# Mutating a nanobody against a Simiduia DUF3144 protein

The target was a DUF3144 domain-containing protein from Simiduia.

Target sequence: MAQTNDDAFWQLVEQFIERANDAPESLELTEVGGALMVAASRFNAYALAASSIDKASFKDDRDGLLKDYVNQFRSLLADDLEDYANHYKTLIGNTDEAGDA

Starting nanobody, numbered sequentially rather than by an antibody scheme: QWQLVESGGGLVQAGGSLRLSCTASGFDFSSNFYAWYRQTAGNEREWVAFILGNIFPSYAKSVKGRFTISRDNAKNTVYLQMNSLKPEDTAVYYCATRSLLPSADRDKHWGQGTPVTVSS

Modelled complex:
Amino acid sequence: MAQTNDDAFWQLVEQFIERANDAPESLELTEVGGALMVAASRFNAYALAASSIDKASFKDDRDGLLKDYVNQFRSLLADDLEDYANHYKTLIGNTDEAGDA
Amino acid sequence: QWQLVESGGGLVQAGGSLRLSCTASGFDFSSNFYAWYRQTAGNEREWVAFILGNIFPSYAKSVKGRFTISRDNAKNTVYLQMNSLKPEDTAVYYCATRSLLPSADRDKHWGQGTPVTVSS
Repeated sequence: MAQTNDDAFWQLVEQFIERANDAPESLELTEVGGALMVAASRFNAYALAASSIDKASFKDDRDGLLKDYVNQFRSLLADDLEDYANHYKTLIGNTDEAGDA
Repeated sequence: QWQLVESGGGLVQAGGSLRLSCTASGFDFSSNFYAWYRQTAGNEREWVAFILGNIFPSYAKSVKGRFTISRDNAKNTVYLQMNSLKPEDTAVYYCATRSLLPSADRDKHWGQGTPVTVSS
């Protein structure tokens, strides 16, 4: 069965999350989240630069590119945090230990 | 109720342009992923483009350079600007969406479609 590009995109998102879940046990959850943030910054800076016509265009566009990226991520994280707040038991689970363990 | 309404289709001469719109209602527009598909008679729906925010649009090879996907969150609308149209672009065009939210299912939701005919 042929996979559409939006299906491939979603599968890749899940694979990144799975890789984060497989991170070394010596790293805390927030450290794993930090690693994801640094990786996303580096890869997306490369992707935005590589898709620019030339150096001059990239330099002229940098402030706009940064603003758009930050706003997009802010929107995604804000929505995800709200969703976790509204569906906490479903997403985190129903354990006797309410705090982190 | 989830609703996607496509508009802007019609009859156009080869080499011409059309802009399709997909207006969303009944759900949070900003927390969803959007794509355009098209379908000719007797065939499966063919992916055309998708967009996540304004940063990384993606296009099928057959339309790259001619079509531009964009979105306007204030209007709850996704656009497909179609330039340099060819008879091969004749199809019914569908808008599709999936939720980005952790709690939501990953089911794809479709509009009703807008027909585009490109005559030679």

All structures and outcomes here were computed, and none has been tested at the bench.

## Trial 1

Mutating the binder's Ala35 to Ser and Asn54 to Glu gave a design that ranked better than the start and became the baseline. In CDR1, Ala35 had only grazed target Asp6, whereas the serine hydroxyl hydrogen-bonded to it, giving the acid a partner for very little added bulk. In CDR2, position 54 went from a marginal contact with target Gln72 to a backbone hydrogen bond. Either change could have supplied the gain.

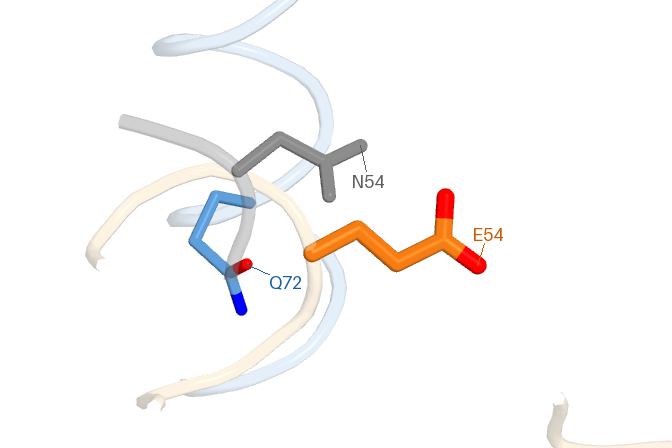
Asn54 to Glu beside target Gln72, with the old side chain in gray, the new one in orange and the target in blue. Only one of the repeated predictions is pictured each time, with dashes for its possible hydrogen bonds; the description keeps to bonds found in a majority of the models.

## Trial 2

With Phe33 to Tyr and Ser99 to Phe, the design ranked worse. Phe33 in CDR1 had rested against target Asp6, Phe9 and Trp10, and tyrosine kept only the first two. Phe99 in CDR3 made no more of Trp10 than serine had. Elsewhere, binder Phe50 lost its packing with Asp6, and Ile55 and Phe56 lost theirs with target Gln72, suggesting that the added bulk shifted the fit.

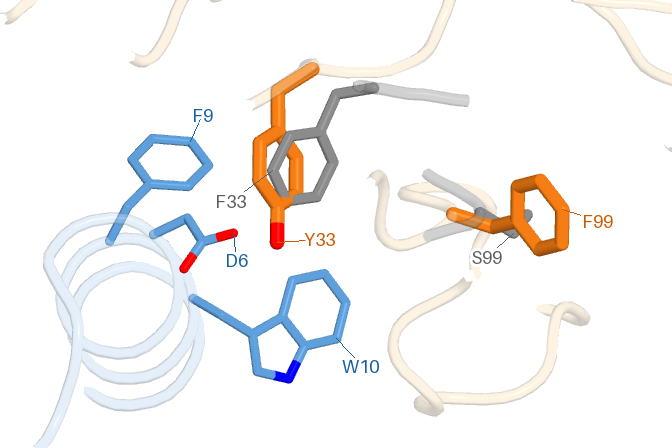
Phe33 to Tyr and Ser99 to Phe, with target Asp6, Phe9 and Trp10.

## Trial 3

Ser31 to Lys, Asn32 to His and Phe50 to Tyr together produced a design predicted to bind better, and all three were kept. Ser31 had scarcely reached target Asp79. The longer lysine lay against it and formed a salt bridge with Glu82, a natural match for this acidic stretch of helix. Position 32 made no steady contact before or after. Tyr50 retained target Asp6 and Phe9 and added Asn5, while binder Lys108 lost its bridge to Asp6. The new charge pair was a plausible contributor, but it was not tested alone.

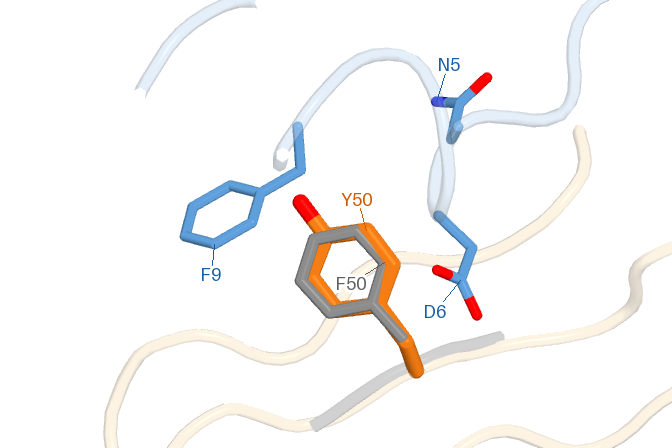
Phe50 to Tyr, with target Asn5, Asp6 and Phe9.

## Trial 4

Changing Lys31 to Arg and Tyr50 to Phe made the design rank far worse. Arg31 kept the lysine's contacts with target Asp79 and Glu82 and even added a salt bridge to Asp79. Phe50 covered the same target residues as tyrosine: Asn5, Asp6 and Phe9. The contacts did not explain the drop.

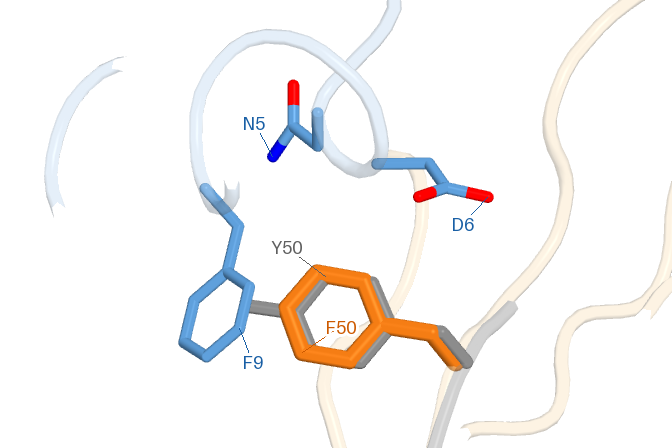
Tyr50 to Phe, beside target Asn5, Asp6 and Phe9.

## Trial 5

The combination of Ile55 to Trp, Phe56 to His and Ser103 to Asn ranked far worse. In the baseline, Ile55 touched target Asp68, and Phe56 lay on Tyr69 and Gln72. Over in CDR3, Ser103 hydrogen-bonded to target Asp83 through both backbone and side chain and sat against His87 and Leu91. The variant could not be placed reliably, so its contacts were unknown, and either loop could have been responsible.

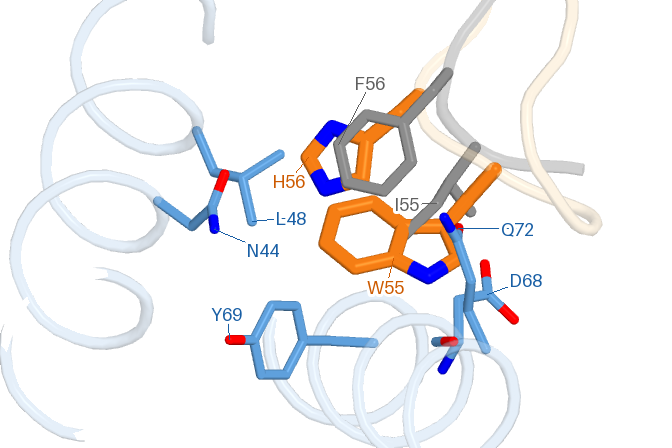
Ile55 to Trp and Phe56 to His, with target Asn44, Leu48, Asp68, Tyr69 and Gln72.

## Trial 6

A variant carrying Leu52 to Met and Ser103 to Tyr was predicted to bind far worse. Leu52 in CDR2 had made a hydrophobic contact with target Phe9, and Ser103 had fitted among target Asp83, His87 and Leu91. No trustworthy pose emerged. Tyrosine holds its hydroxyl much farther from the backbone than serine does and may not have fitted there, although the methionine could also have contributed.

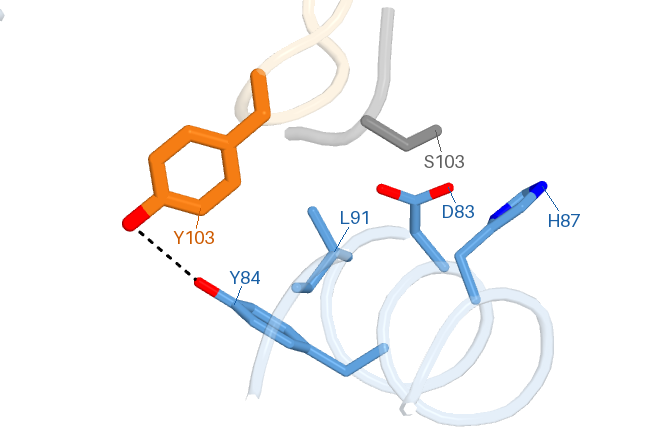
Ser103 to Tyr, with target Asp83, Tyr84, His87 and Leu91.

## Trial 7

Leu52 to Tyr, paired with Leu101 to Phe, ranked far worse than the baseline. Leu52 had met target Phe9, while Leu101 in CDR3 had lain across target Asp79 and Asp83, a helical turn apart. Both mutations replaced a branched side chain with a larger, rigid ring. A mismatch in shape was possible, but the modelled complex was too uncertain to show it.

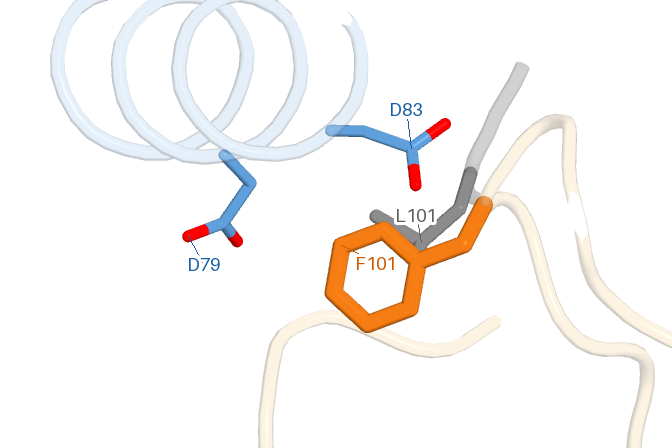
Leu101 to Phe near target Asp79 and Asp83, with the variant laid onto the baseline pose.

## Trial 8

After Glu54 to Asn and Arg98 to Lys, the design ranked far worse. Position 54 kept its backbone hydrogen bond to target Gln72. Arg98 in CDR3 had bridged to target Asp6 and Asp7 while leaning on Trp10, and lysine kept only the Trp10 contact, though binder Lys108 regained Asp6. Arginine's broad, flat guanidinium may suit this spot in a way that charge alone does not, but the mutation at 54 could not be excluded.

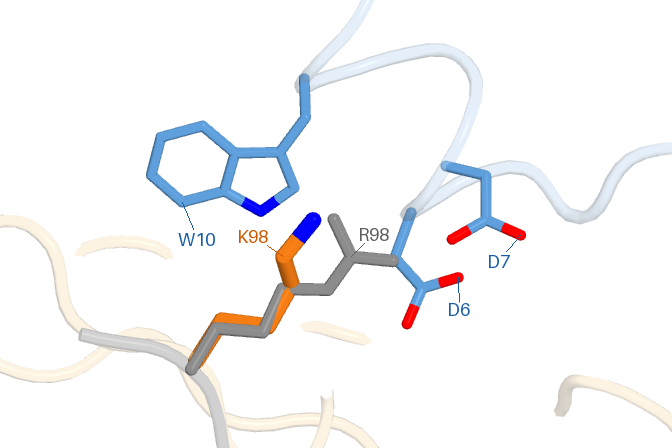
Arg98 to Lys, with target Asp6, Asp7 and Trp10.

## Trial 9

Ser30 to Thr, Pro57 to Met and Arg106 to Lys ranked better as a set and were carried forward. Position 30 still only brushed target Asp79, and position 57 had no steady partner in either form. The visible change was in CDR3, where Arg106 had packed against target Trp10 and Lys106 instead formed a salt bridge with Glu14, one turn along the helix.

Binder Lys108 also recovered its bridge to target Asp6, and in this new baseline Arg98 retained only its packing on Trp10. The rearranged charge pairs may have helped, as may a change in backbone freedom on removing the proline.

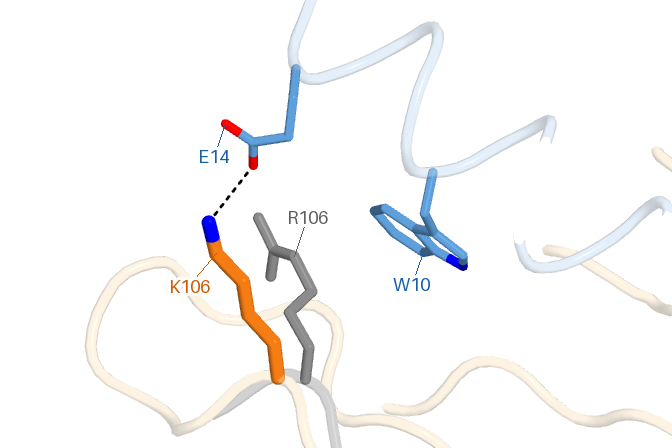
Arg106 to Lys, with target Trp10 and Glu14.

## Trial 10

With Lys31 to Arg, Gly53 to Leu and Lys106 to Arg, predicted binding was far worse. Locally the changes looked harmless: Arg31 added a bridge to target Asp79, Leu53 reached Gln72 and Leu76 where glycine had hardly touched, and Arg106 kept the bridge to Glu14. However, framework Tyr37 lost its hydrogen bond and packing with target Thr4. Arg31 had now appeared in two large drops, which made it suspect without isolating it.

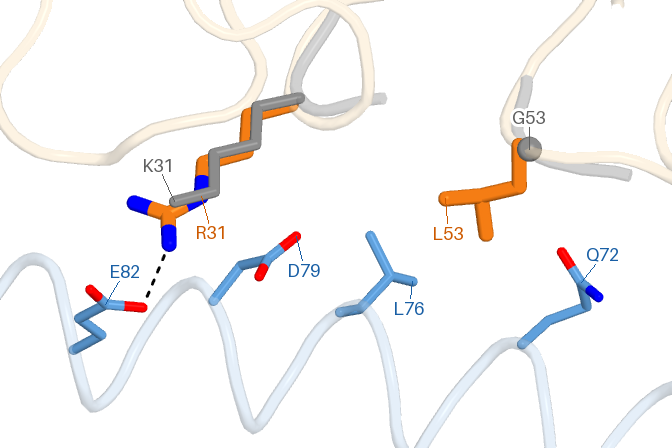
Lys31 to Arg and Gly53 to Leu, with target Gln72, Leu76, Asp79 and Glu82.

## Trial 11

This trial combined Phe33 to Tyr, Arg98 to Leu and Ser103 to Gly, and it ranked far worse. Phe33 and Arg98 had both packed against target Trp10, and glycine removed the hydroxyl that Ser103 offered to target Asp83. The prediction did not settle on a dependable pose, perhaps because two separate patches had been disturbed at once.

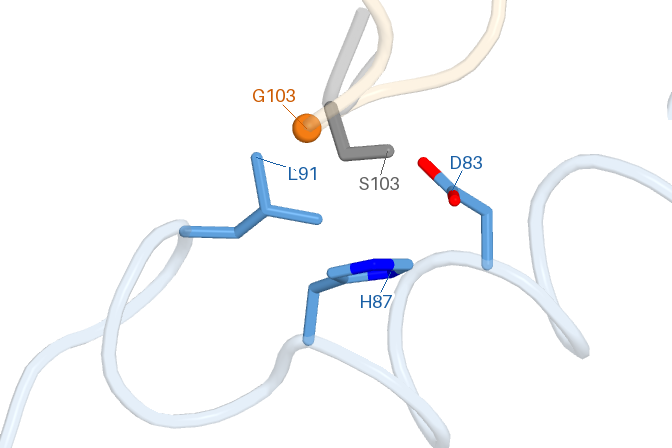
Ser103 to Gly near target Asp83, His87 and Leu91, with the variant superposed on the baseline pose.

## Trial 12

Ser35 to His and Ile55 to Lys left the nanobody predicted to bind far worse. Ser35 had hydrogen-bonded to target Asp6, and Ile55 had nestled against target Asp68, Tyr69 and Gln72. A lysine might have been expected to pair with Asp68, but the variant's placement was too doubtful to assign contacts. Histidine may have crowded Asp6, or lysine may have been a poor substitute for isoleucine's compact hydrophobic surface.

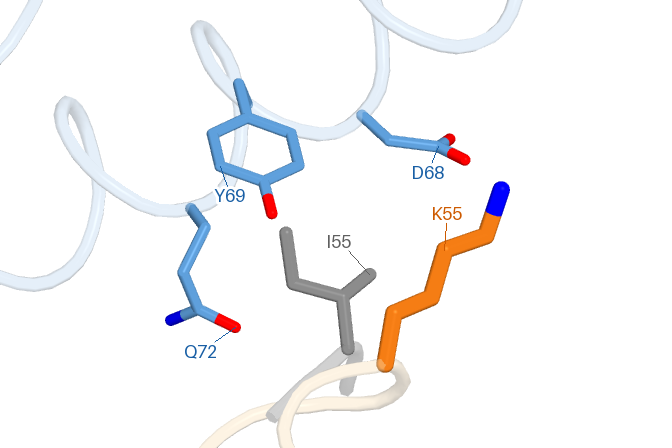
Ile55 to Lys near target Asp68, Tyr69 and Gln72, with the variant overlaid on the baseline pose.

## Trial 13

The variant with Ser35 to His, Phe56 to Tyr and Pro102 to His ranked far worse. It too lacked a reliable pose. Besides altering the partners of target Asp6, Tyr69 and Gln72, it removed a proline that had sat among target Asp80, Asp83, Tyr84 and Leu91. That ring probably both filled the site and stiffened CDR3, though His35, shared with the previous trial, was also a candidate for the loss.

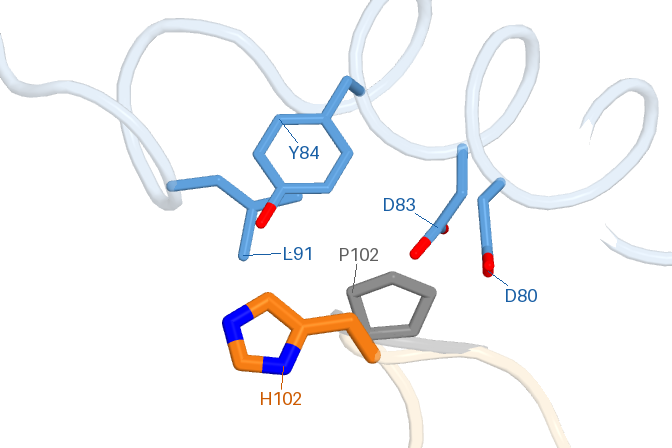
Pro102 to His, with target Asp80, Asp83, Tyr84 and Leu91.

## Trial 14

Tyr50 to Phe, Leu100 to Thr and Lys106 to Arg left the ranking essentially unchanged, and the baseline stayed. Each new residue kept its predecessor's target partners: Asn5, Asp6 and Phe9 for position 50, Trp10 for 100, and Glu14 for 106. Binder Ile55 gained a backbone hydrogen bond to target Gln72. Since Phe50 and Arg106 were tolerated here, Arg31 became a likelier cause of the drops in trials 4 and 10, although the backgrounds differed.

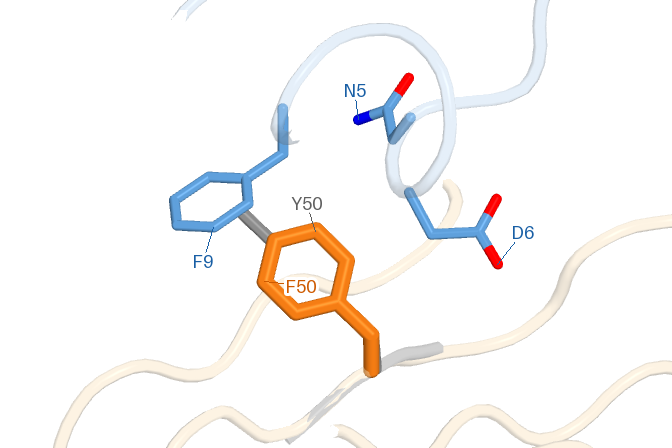
Tyr50 to Phe, shown with target Asn5, Asp6 and Phe9.

## Trial 15

Mutating Arg98 to Trp and Ser103 to Thr gave a design that ranked worse. Trp98 kept the contact with target Trp10 and added packing on Asp6, but removed a positive charge from an acidic neighbourhood. Thr103 preserved the serine's hydrogen bonds and packing and also pressed against target Asp83, while binder Pro102 lost touch with target Leu91. Either the missing charge or a nudge from the extra methyl group could have been the cost.

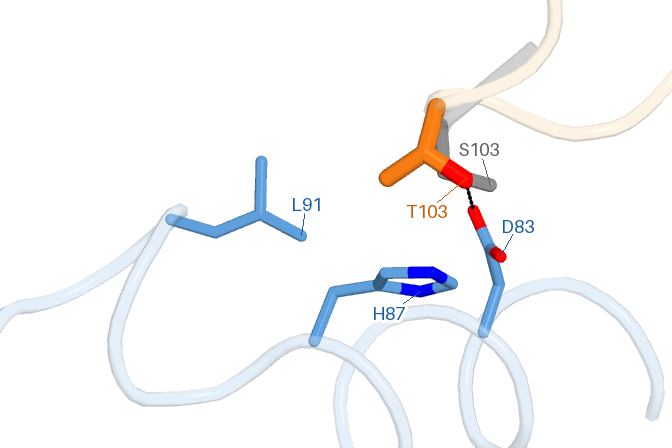
Ser103 to Thr, with target Asp83, His87 and Leu91.

## Trial 16

Ser35 to Asn with Arg98 to Glu was predicted to bind far worse. Asn35 touched target Asp6 without the serine's hydrogen bond. Glu98 hydrogen-bonded to target Trp10, where arginine had packed, but brought a negative charge close to Asp6, making repulsion a likely factor.

The effects spread: binder Phe33 lost target Phe9, Tyr37 lost its packing on Asp6, and Lys108 lost its bridge to Asp7. New contacts from binder Leu52 to Trp10 and Ser103 to His87 evidently did not compensate.

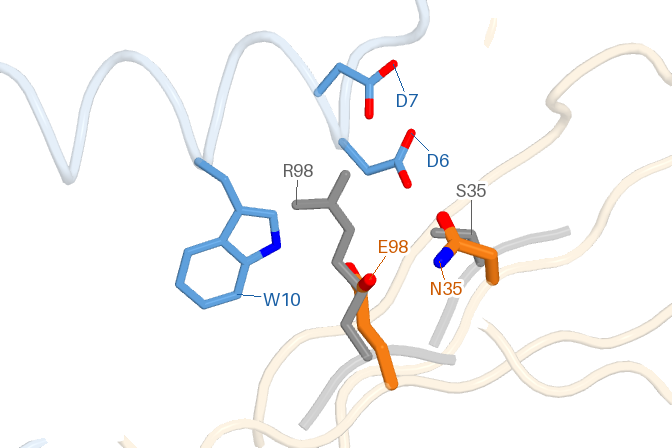
Arg98 to Glu and Ser35 to Asn, with target Asp6, Asp7 and Trp10.

## Trial 17

Together, Glu54 to Lys, Lys106 to Asn and Lys108 to Leu ranked far worse. The backbone hydrogen bond from position 54 to target Gln72 again survived a change of side chain. Asn106 and Leu108, however, made no lasting contact, so the salt bridges to target Glu14, Asp6 and Asp7 disappeared. Their loss was the simplest explanation, though the charge reversal at 54 may have added to it.

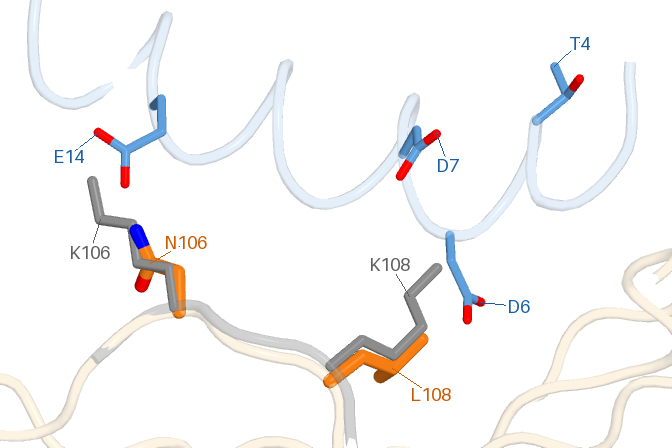
Lys108 to Leu and Lys106 to Asn, with target Thr4, Asp6, Asp7 and Glu14.

## Trial 18

With Leu101 to Ile and Lys108 to Phe, the design was predicted to bind far worse. Ile101 held on to target Asp83 but no longer reached Asp79. Phe108 traded the salt bridges with target Asp6 and Asp7 for packing on Asp6 and Trp10, and framework Trp47 switched from packing against Asp6 to hydrogen-bonding with it. As in trial 17, a large drop accompanied the loss of Lys108, suggesting that hydrophobic bulk could not replace its charge.

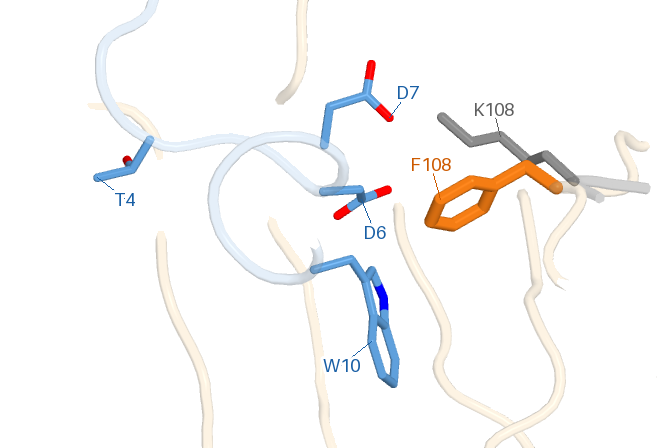
Lys108 to Phe, with target Thr4, Asp6, Asp7 and Trp10.

## The final design and what the target wants

The best design came from trial 9 and ranked far better than the start, with a confidently predicted interface. It carried Ser30 to Thr, Ser31 to Lys, Asn32 to His, Ala35 to Ser, Phe50 to Tyr, Asn54 to Glu, Pro57 to Met and Arg106 to Lys.

Final sequence: QWQLVESGGGLVQAGGSLRLSCTASGFDFTKHFYSWYRQTAGNEREWVAYILGEIFMSYAKSVKGRFTISRDNAKNTVYLQMNSLKPEDTAVYYCATRSLLPSADKDKHWGQGTPVTVSS

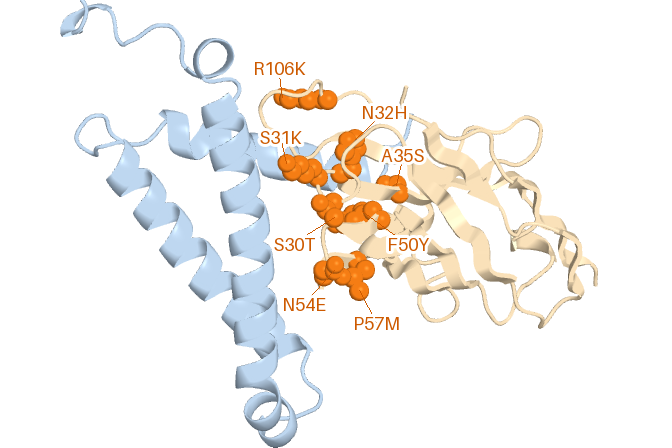
The final complex, with the target in pale blue, the binder in pale orange and the side chains that differ from the start as orange spheres.

Along the target's N-terminal helix, the predictions favored a hydrophobic core with polar and positive partners for the acids. Binder Phe33, Tyr50 and Leu52 covered target Phe9, while Phe33, Arg98 and Leu100 met Trp10, and framework Tyr37 and Trp47 lay against Thr4 and Asp6. The preferred binder had a small hydrogen-bond donor at 35, arginine at 98, lysine at 108 for Asp6 and Asp7, and a positive residue at 106 for Glu14.

Farther along the target, the predictions favored binder Ile55 and Phe56 against Tyr69 and Gln72, lysine at 31 for Glu82, and a compact Leu101, Pro102 and Ser103 segment around Asp83, with a small hydroxyl side chain at 103.

Because mutations always came in groups, the warnings remain inferences. The predictions argued against larger residues at 33, 35, 52, 102 and 103, arginine at 31, an acid at 98 and a hydrophobic residue at 108. They favored keeping shape and charge matched over simply adding contacts, which several lower-ranked variants also did.